# Minibinder mutants against archaeal Rpo6

The target is the archaeal DNA-directed RNA polymerase subunit Rpo6.

Target sequence: MSEAEKRFEVKIGPPWLTRFERARIIGARALQLSLGAPPLIDTSRLHPRIREDPVLVARVELAEGVLPITVLRYTRRGEYQAIPLQVLLEGMKRVEKYWTRLFLDELPAAYAK

Starting binder: MVIDTRKDFADLGKLIMASNLSLEAKAAALKALIEGAKESPSQTPEERQETVDELKAMLEEVERQQ

Predicted structure:
């Protein structure tokens, strides 16, 4: 993460990726992969069940932080903030011990084994 | 890619349904979209429920085909 991203202040919404944002990213990325987009991770190292499923590959890509994504968040007045995904993923790491069990229920077993 | 949090999930659900994803993958994606749609920041509670119901109908169709 760049020095500018380390100093980034999230002004709209929580400092971590919401369930809404996560679902949107995974769904959109899975669709890209299904249309032939190359994975941004080395899928040969994934469990066969995972590498054959674009949704599961997208989940791994998100967890690895390799997706070049910007999240647009809005206030009720229409003001917005463009937040690099890496900032929100780093925010999740800072609270990880409180969230680990809740979020790991949504990840495939490949990381656990 | 740019993720715009004003967009609802019904359109993404339709694209997923039209895709060549496996039925299992479609179901997994739709389940995640349903949970996310409950938290849409740009929708009223009534609009969120309408989106959830539309996605549930898509999920039921996928599950019927399985």
């Amino acid at each position: 993460m760049s020095e500018a991203e380390k100093r980034f202040e999230v002004k709209i919404g929580p400092p971590w990726l919401t369930r809404f944002e996560r679902a949107r990213i995974i769904g959109a990325r899975a669709l890209q992969l299904s249309l032939g987009a190359p994975p941004l991770i080395d899928t040969s190292r994934l469990h066969p069940r995972i590498r054959e499923d674009p949704v599961l590959v997208a989940r791994v890509e998100l967890a690895e932080g390799v997706l070049p994504i910007t999240v647009l968040r809005y206030t009720r007045r229409g003001e917005y903030q463009a937040i690099p995904l890496q900032v929100l993923l780093e925010g999740m790491k800072r609270v990880e011990k409180y969230w680990t069990r809740l979020f790991l229920d949504e990840l495939p077993a490949a990381y656990a084994k | 890619m740019v993720i715009d949090t004003r967009k609802d999930f019904a359109d993404l659900g339709k694209l997923i349904m039209a895709s060549n994803l496996s039925l299992e993958a479609k179901a997994a994606a739709l389940k995640a979209l349903i949970e996310g749609a409950k938290e849409s920041p740009s929708q009223t509670p009534e609009e969120r429920q309408e989106t959830v119901d539309e996605l549930k109908a898509m999920l039921e169709e996928v599950e019927r085909q399985q």

Every structure and binding outcome here comes from computation rather than experiment.

## The binder's loops

The binder with Asp8→Lys is predicted to underperform the starting sequence, our initial working design. Asp8 lies in the loop after the binder's strand and has no steady target contact. The mutant cannot be placed with confidence, and the contacts don't explain the cost of reversing this charge.

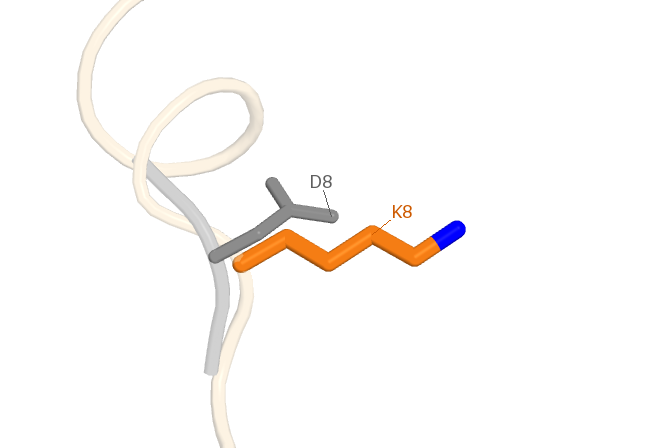
Asp8→Lys is shown with the old side chain gray and the new one orange; target residues, blue in other close-ups, are too distant to appear. Here and below, any dashes link polar atoms that lie close in one sampled model; a bond that most other predictions lack is treated as absent in the text.

With Pro41→Trp, predicted binding goes down. This proline, in the loop after the binder's second helix, rests against target Phe20, whereas the mutant has no reliable pose. A compact ring may suit that aromatic surface better than a bulky indole.

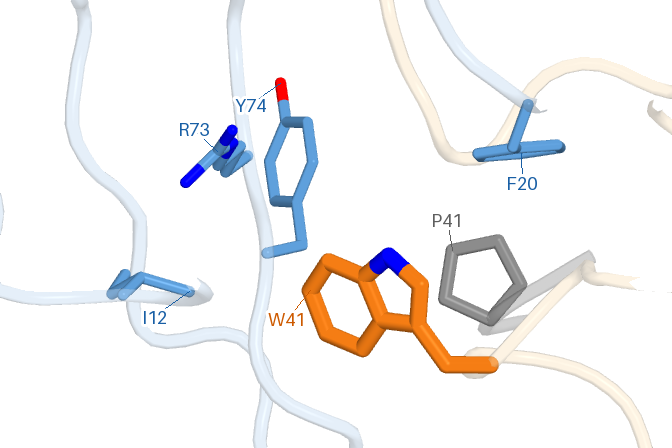
Pro41→Trp is shown with target Ile12, Phe20, Arg73 and Tyr74.

Under Lys7→His, interaction with the target is expected to be strongly disfavoured. Binder Lys7 only grazes target Phe20 and Arg24, yet histidine leaves the binding mode uncertain. Such slight contacts don't account for so large a loss.

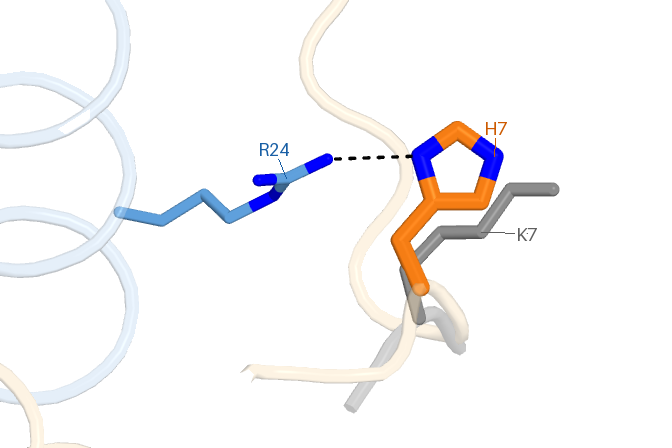
Lys7→His is shown beside target Arg24.

Arg6→Gly is predicted to be very detrimental to binding. Just past the binder's strand, Arg6 lies against target Tyr74 and hydrogen-bonds to it. Glycine gives no convincing complex, perhaps because it removes the side chain and loosens the backbone.

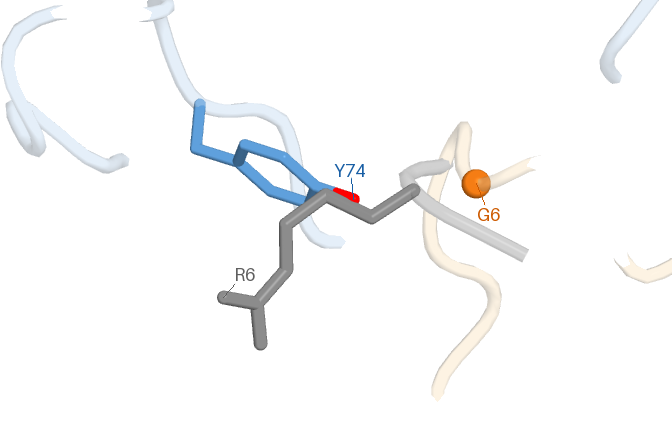
Arg6→Gly is shown beside target Tyr74.

The binder with Ser19→Tyr is predicted to fall far short of the working design. Ser19, between the binder's first two helices, brushes target Leu31 and Ser34. The mutant's placement is unresolved, and there may be too little room for a phenol ring.

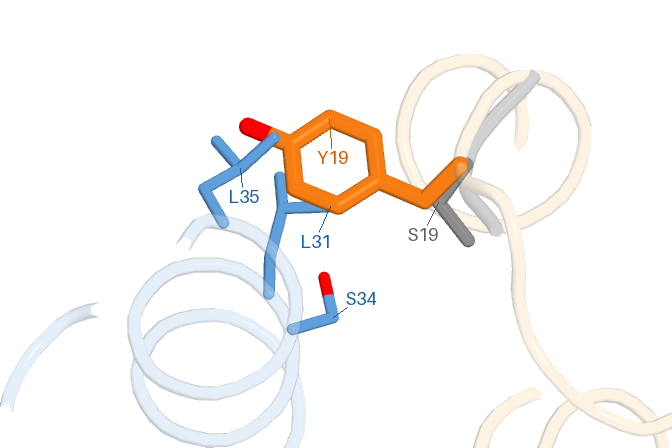
Ser19→Tyr is overlaid on the working design's pose, with target Leu31, Ser34 and Leu35.

With Ser40→Asp, modelled binding drops. Binder Ser40 sits against target Phe20, as the neighbouring proline does. No dependable pose emerges with aspartate, whose charge would plausibly be costly to desolvate beside a nonpolar ring.

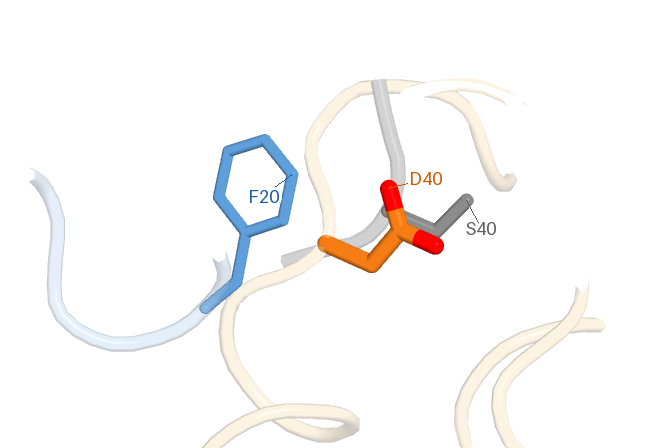
Ser40→Asp is shown beside target Phe20.

Under Pro41→Gln, the computed interaction is disfavoured. The proline's contact with target Phe20 again gives way to an uncertain arrangement. Since both an aromatic and a flexible polar replacement lose, proline's shape or backbone restraint probably matters.

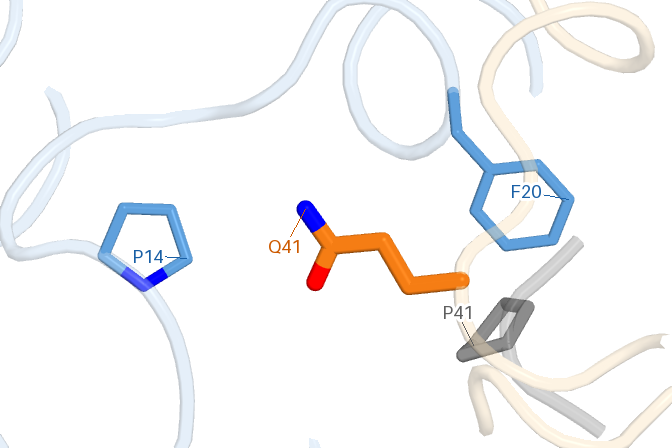
Pro41→Gln is shown with target Pro14 and Phe20.

Arg6→Leu is predicted to harm binding severely. Leucine cannot reproduce arginine's hydrogen bond to target Tyr74, and the mutant has no well-defined position on the target. Hydrophobic bulk alone apparently doesn't serve this loop.

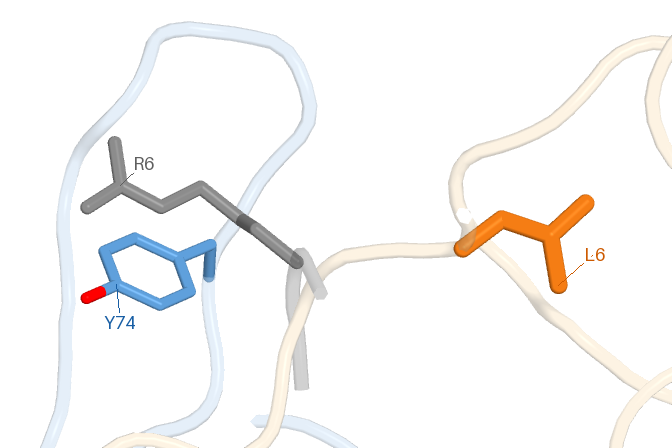
Arg6→Leu is overlaid on the working design's pose, beside target Tyr74.

## The second helix

The binder with Leu33→Trp is expected to bind less well than the working design, still the starting sequence. Binder Leu33 meets Ala23 on a target helix. The mutant lacks a trustworthy pose; an alanine allows helices to approach closely, and tryptophan may wedge them apart.

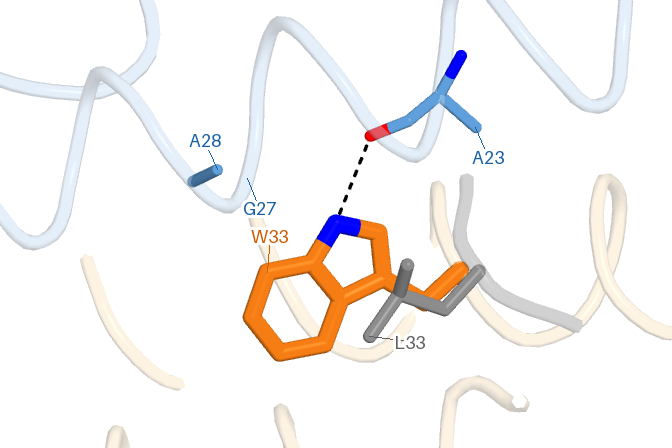
Leu33→Trp is shown with target Ala23, Gly27 and Ala28.

With Ala25→Ser, predicted binding rises sharply. Binder Ala25 only skims target Asp53 and Val55, whereas serine hydrogen-bonds to Asp53. The likely advantage is a donor for that acidic residue at almost no cost in bulk. This mutant becomes the working design.

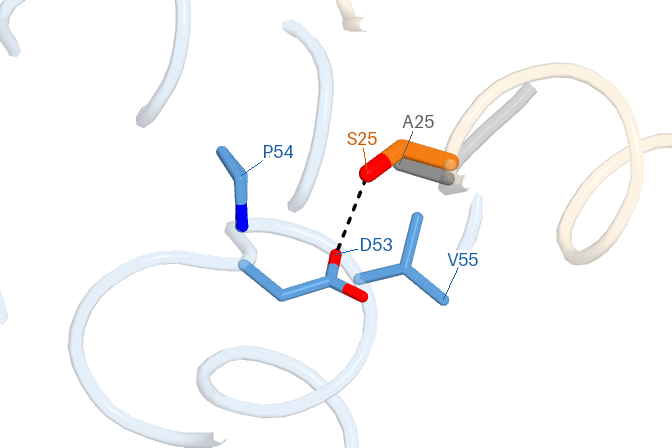
Ala25→Ser is shown with target Asp53, Pro54 and Val55.

## The strand and its adjoining loop

Under Arg6→Ser, the modelled interaction is favoured. Serine keeps the packing against target Tyr74 but loses arginine's hydrogen bond, so that bond appears dispensable. A small polar side chain may fit this loop without glycine's flexibility or leucine's greasy bulk, although those two were tested without binder Ser25. The working design now carries both serines.

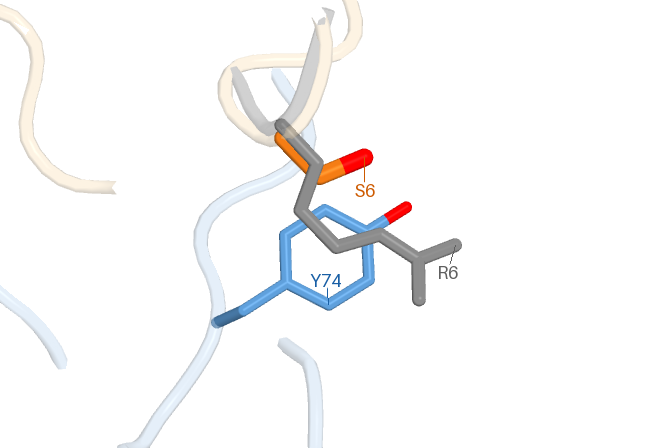
Arg6→Ser is shown beside target Tyr74.

Met1→Pro is predicted to be highly detrimental to binding. Binder Met1 makes backbone hydrogen bonds with target Pro68 and Thr70 and leans on Ile69. With proline the complex is poorly defined, possibly because its ring constrains the end of the strand and lacks methionine's reach.

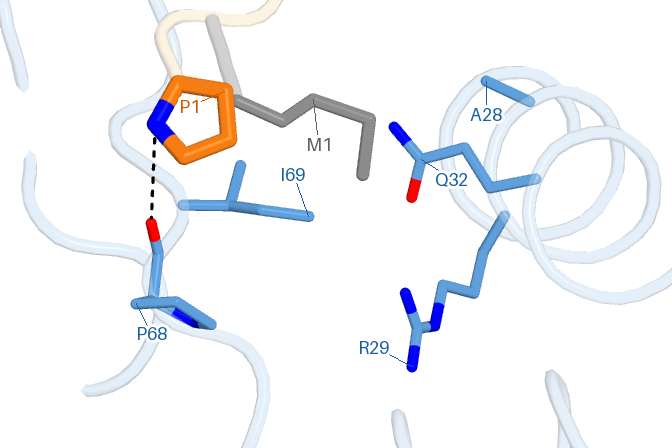
Met1→Pro is shown with target Ala28, Arg29, Gln32, Pro68 and Ile69.

The binder with Asp4→Trp is predicted to underperform the working design by a wide margin. Asp4, in the binder's strand, both touches and hydrogen-bonds to target Tyr74. The mutant cannot be positioned reliably; tryptophan removes a hydrogen-bond acceptor and may crowd the paired strands.

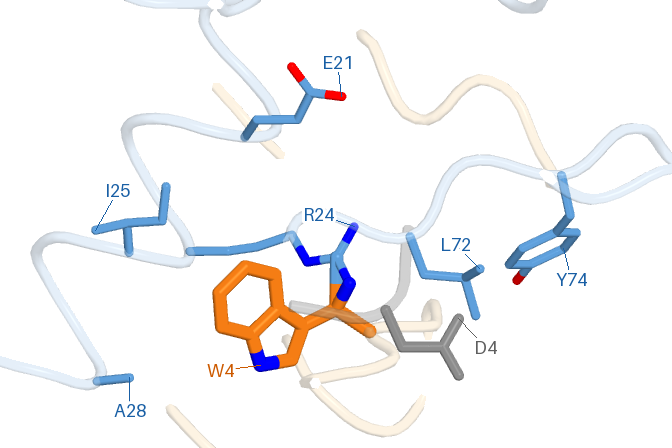
Asp4→Trp is shown with target Glu21, Arg24, Ile25, Ala28, Leu72 and Tyr74.

## The helical face

With Phe9→Asn, computed binding goes up. In the binder's first helix, Phe9 packs against target Phe20, Ala23 and Arg24. Asparagine keeps the Phe20 contact, gives up Ala23 and hydrogen-bonds to Arg24, suggesting that this arginine is better served by a polar partner. Binder Met1 also gains packing against target Ala28 and Arg29, so some benefit may be indirect. The mutation joins the working design.

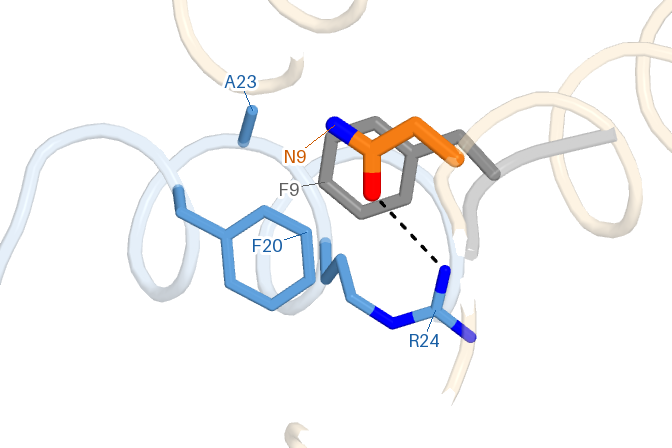
Phe9→Asn is shown with target Phe20, Ala23 and Arg24.

Under Glu24→His, the interaction is expected to be essentially unaffected. Glu24, in the binder's second helix, forms a salt bridge with target Arg49 in the starting model but now scarcely reaches it. Histidine makes only glancing contact with target Asp53, so neither seems to contribute much. The glutamate stays.

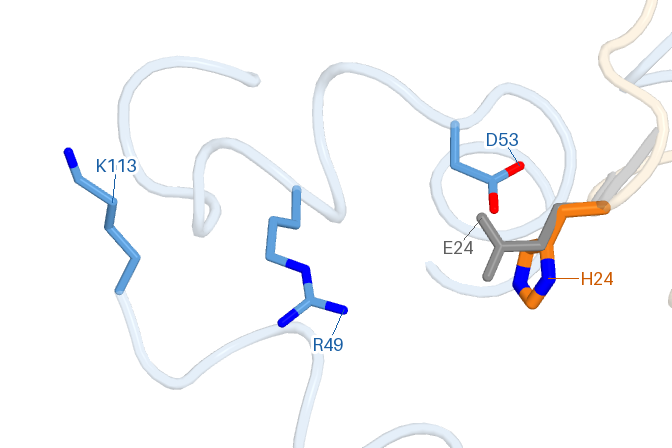
Glu24→His is shown with target Arg49, Asp53 and Lys113.

Gly36→Tyr is predicted to be very damaging to binding. Further along the same binder helix, Gly36 lightly touches target Arg19 and Phe20. Tyrosine yields no credible pose, and the absence of a side chain may be what lets this helix lie close.

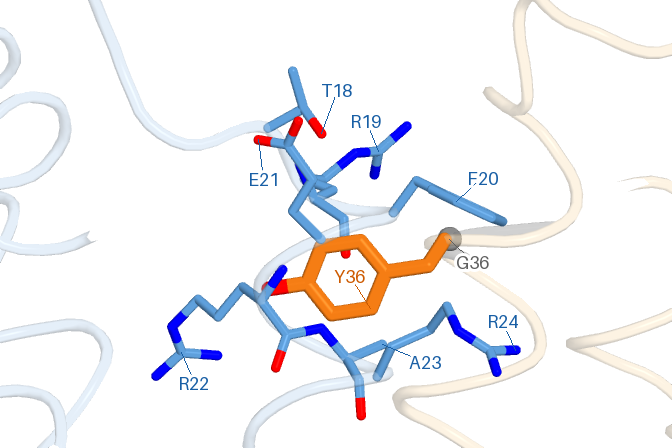
Gly36→Tyr is overlaid on the working design's pose, with target residues Thr18 through Arg24.

The binder with Ile16→Val roughly matches the working design in predicted binding. From the binder's first helix, either side chain reaches target Leu31, so isoleucine's extra carbon appears unimportant. The working design keeps Ile16.

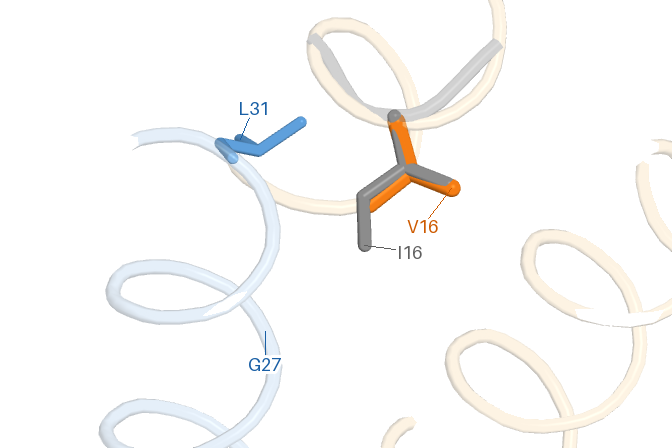
Ile16→Val is shown with target Gly27 and Leu31.

## The whole interface

The best design of the series carries Arg6→Ser/Phe9→Asn/Ala25→Ser. It is predicted to bind far better than the start, with a confidently modelled interface.

Final binder: MVIDTSKDNADLGKLIMASNLSLESKAAALKALIEGAKESPSQTPEERQETVDELKAMLEEVERQQ

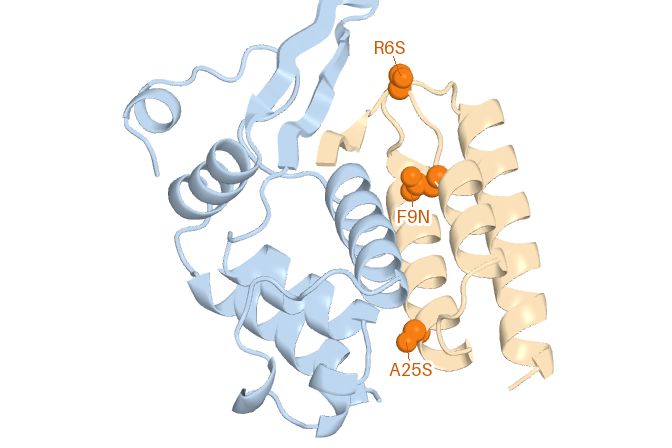
The final complex shows the target in pale blue and the binder in pale orange, with the side chains of Arg6→Ser/Phe9→Asn/Ala25→Ser as orange spheres.

The predictions favour a binder whose Met1, Ile3 and Thr5 pair their backbones with target Pro68, Thr70 and Leu72. Hydrophobic side chains at binder positions 1 to 3 add packing, while the small, polar Asp4 and Ser6 meet target Tyr74.

Across the target's helices, they favour modest nonpolar side chains: binder Leu12 against target Arg24 and Gly27, isoleucine or valine at 16 against target Leu31, and binder Leu33 against target Ala23. Binder Ser40 and Pro41 cover target Phe20. Short hydrogen-bonding groups suit the nearby charges, with binder Asn9 facing target Arg24 and binder Ser25 facing target Asp53. The final model also has salt bridges from binder Asp11 to target Arg24 and from binder Glu35 and Glu39 to target Arg19, though no mutant tests them.

On the binder, the predictions argue against large aromatics at positions 4, 19, 33, 36 and 41, proline at 1, and glycine or leucine at 6. They also disfavour histidine at 7, lysine at 8, aspartate at 40 and glutamine at 41, so even loop positions with little target contact deserve care.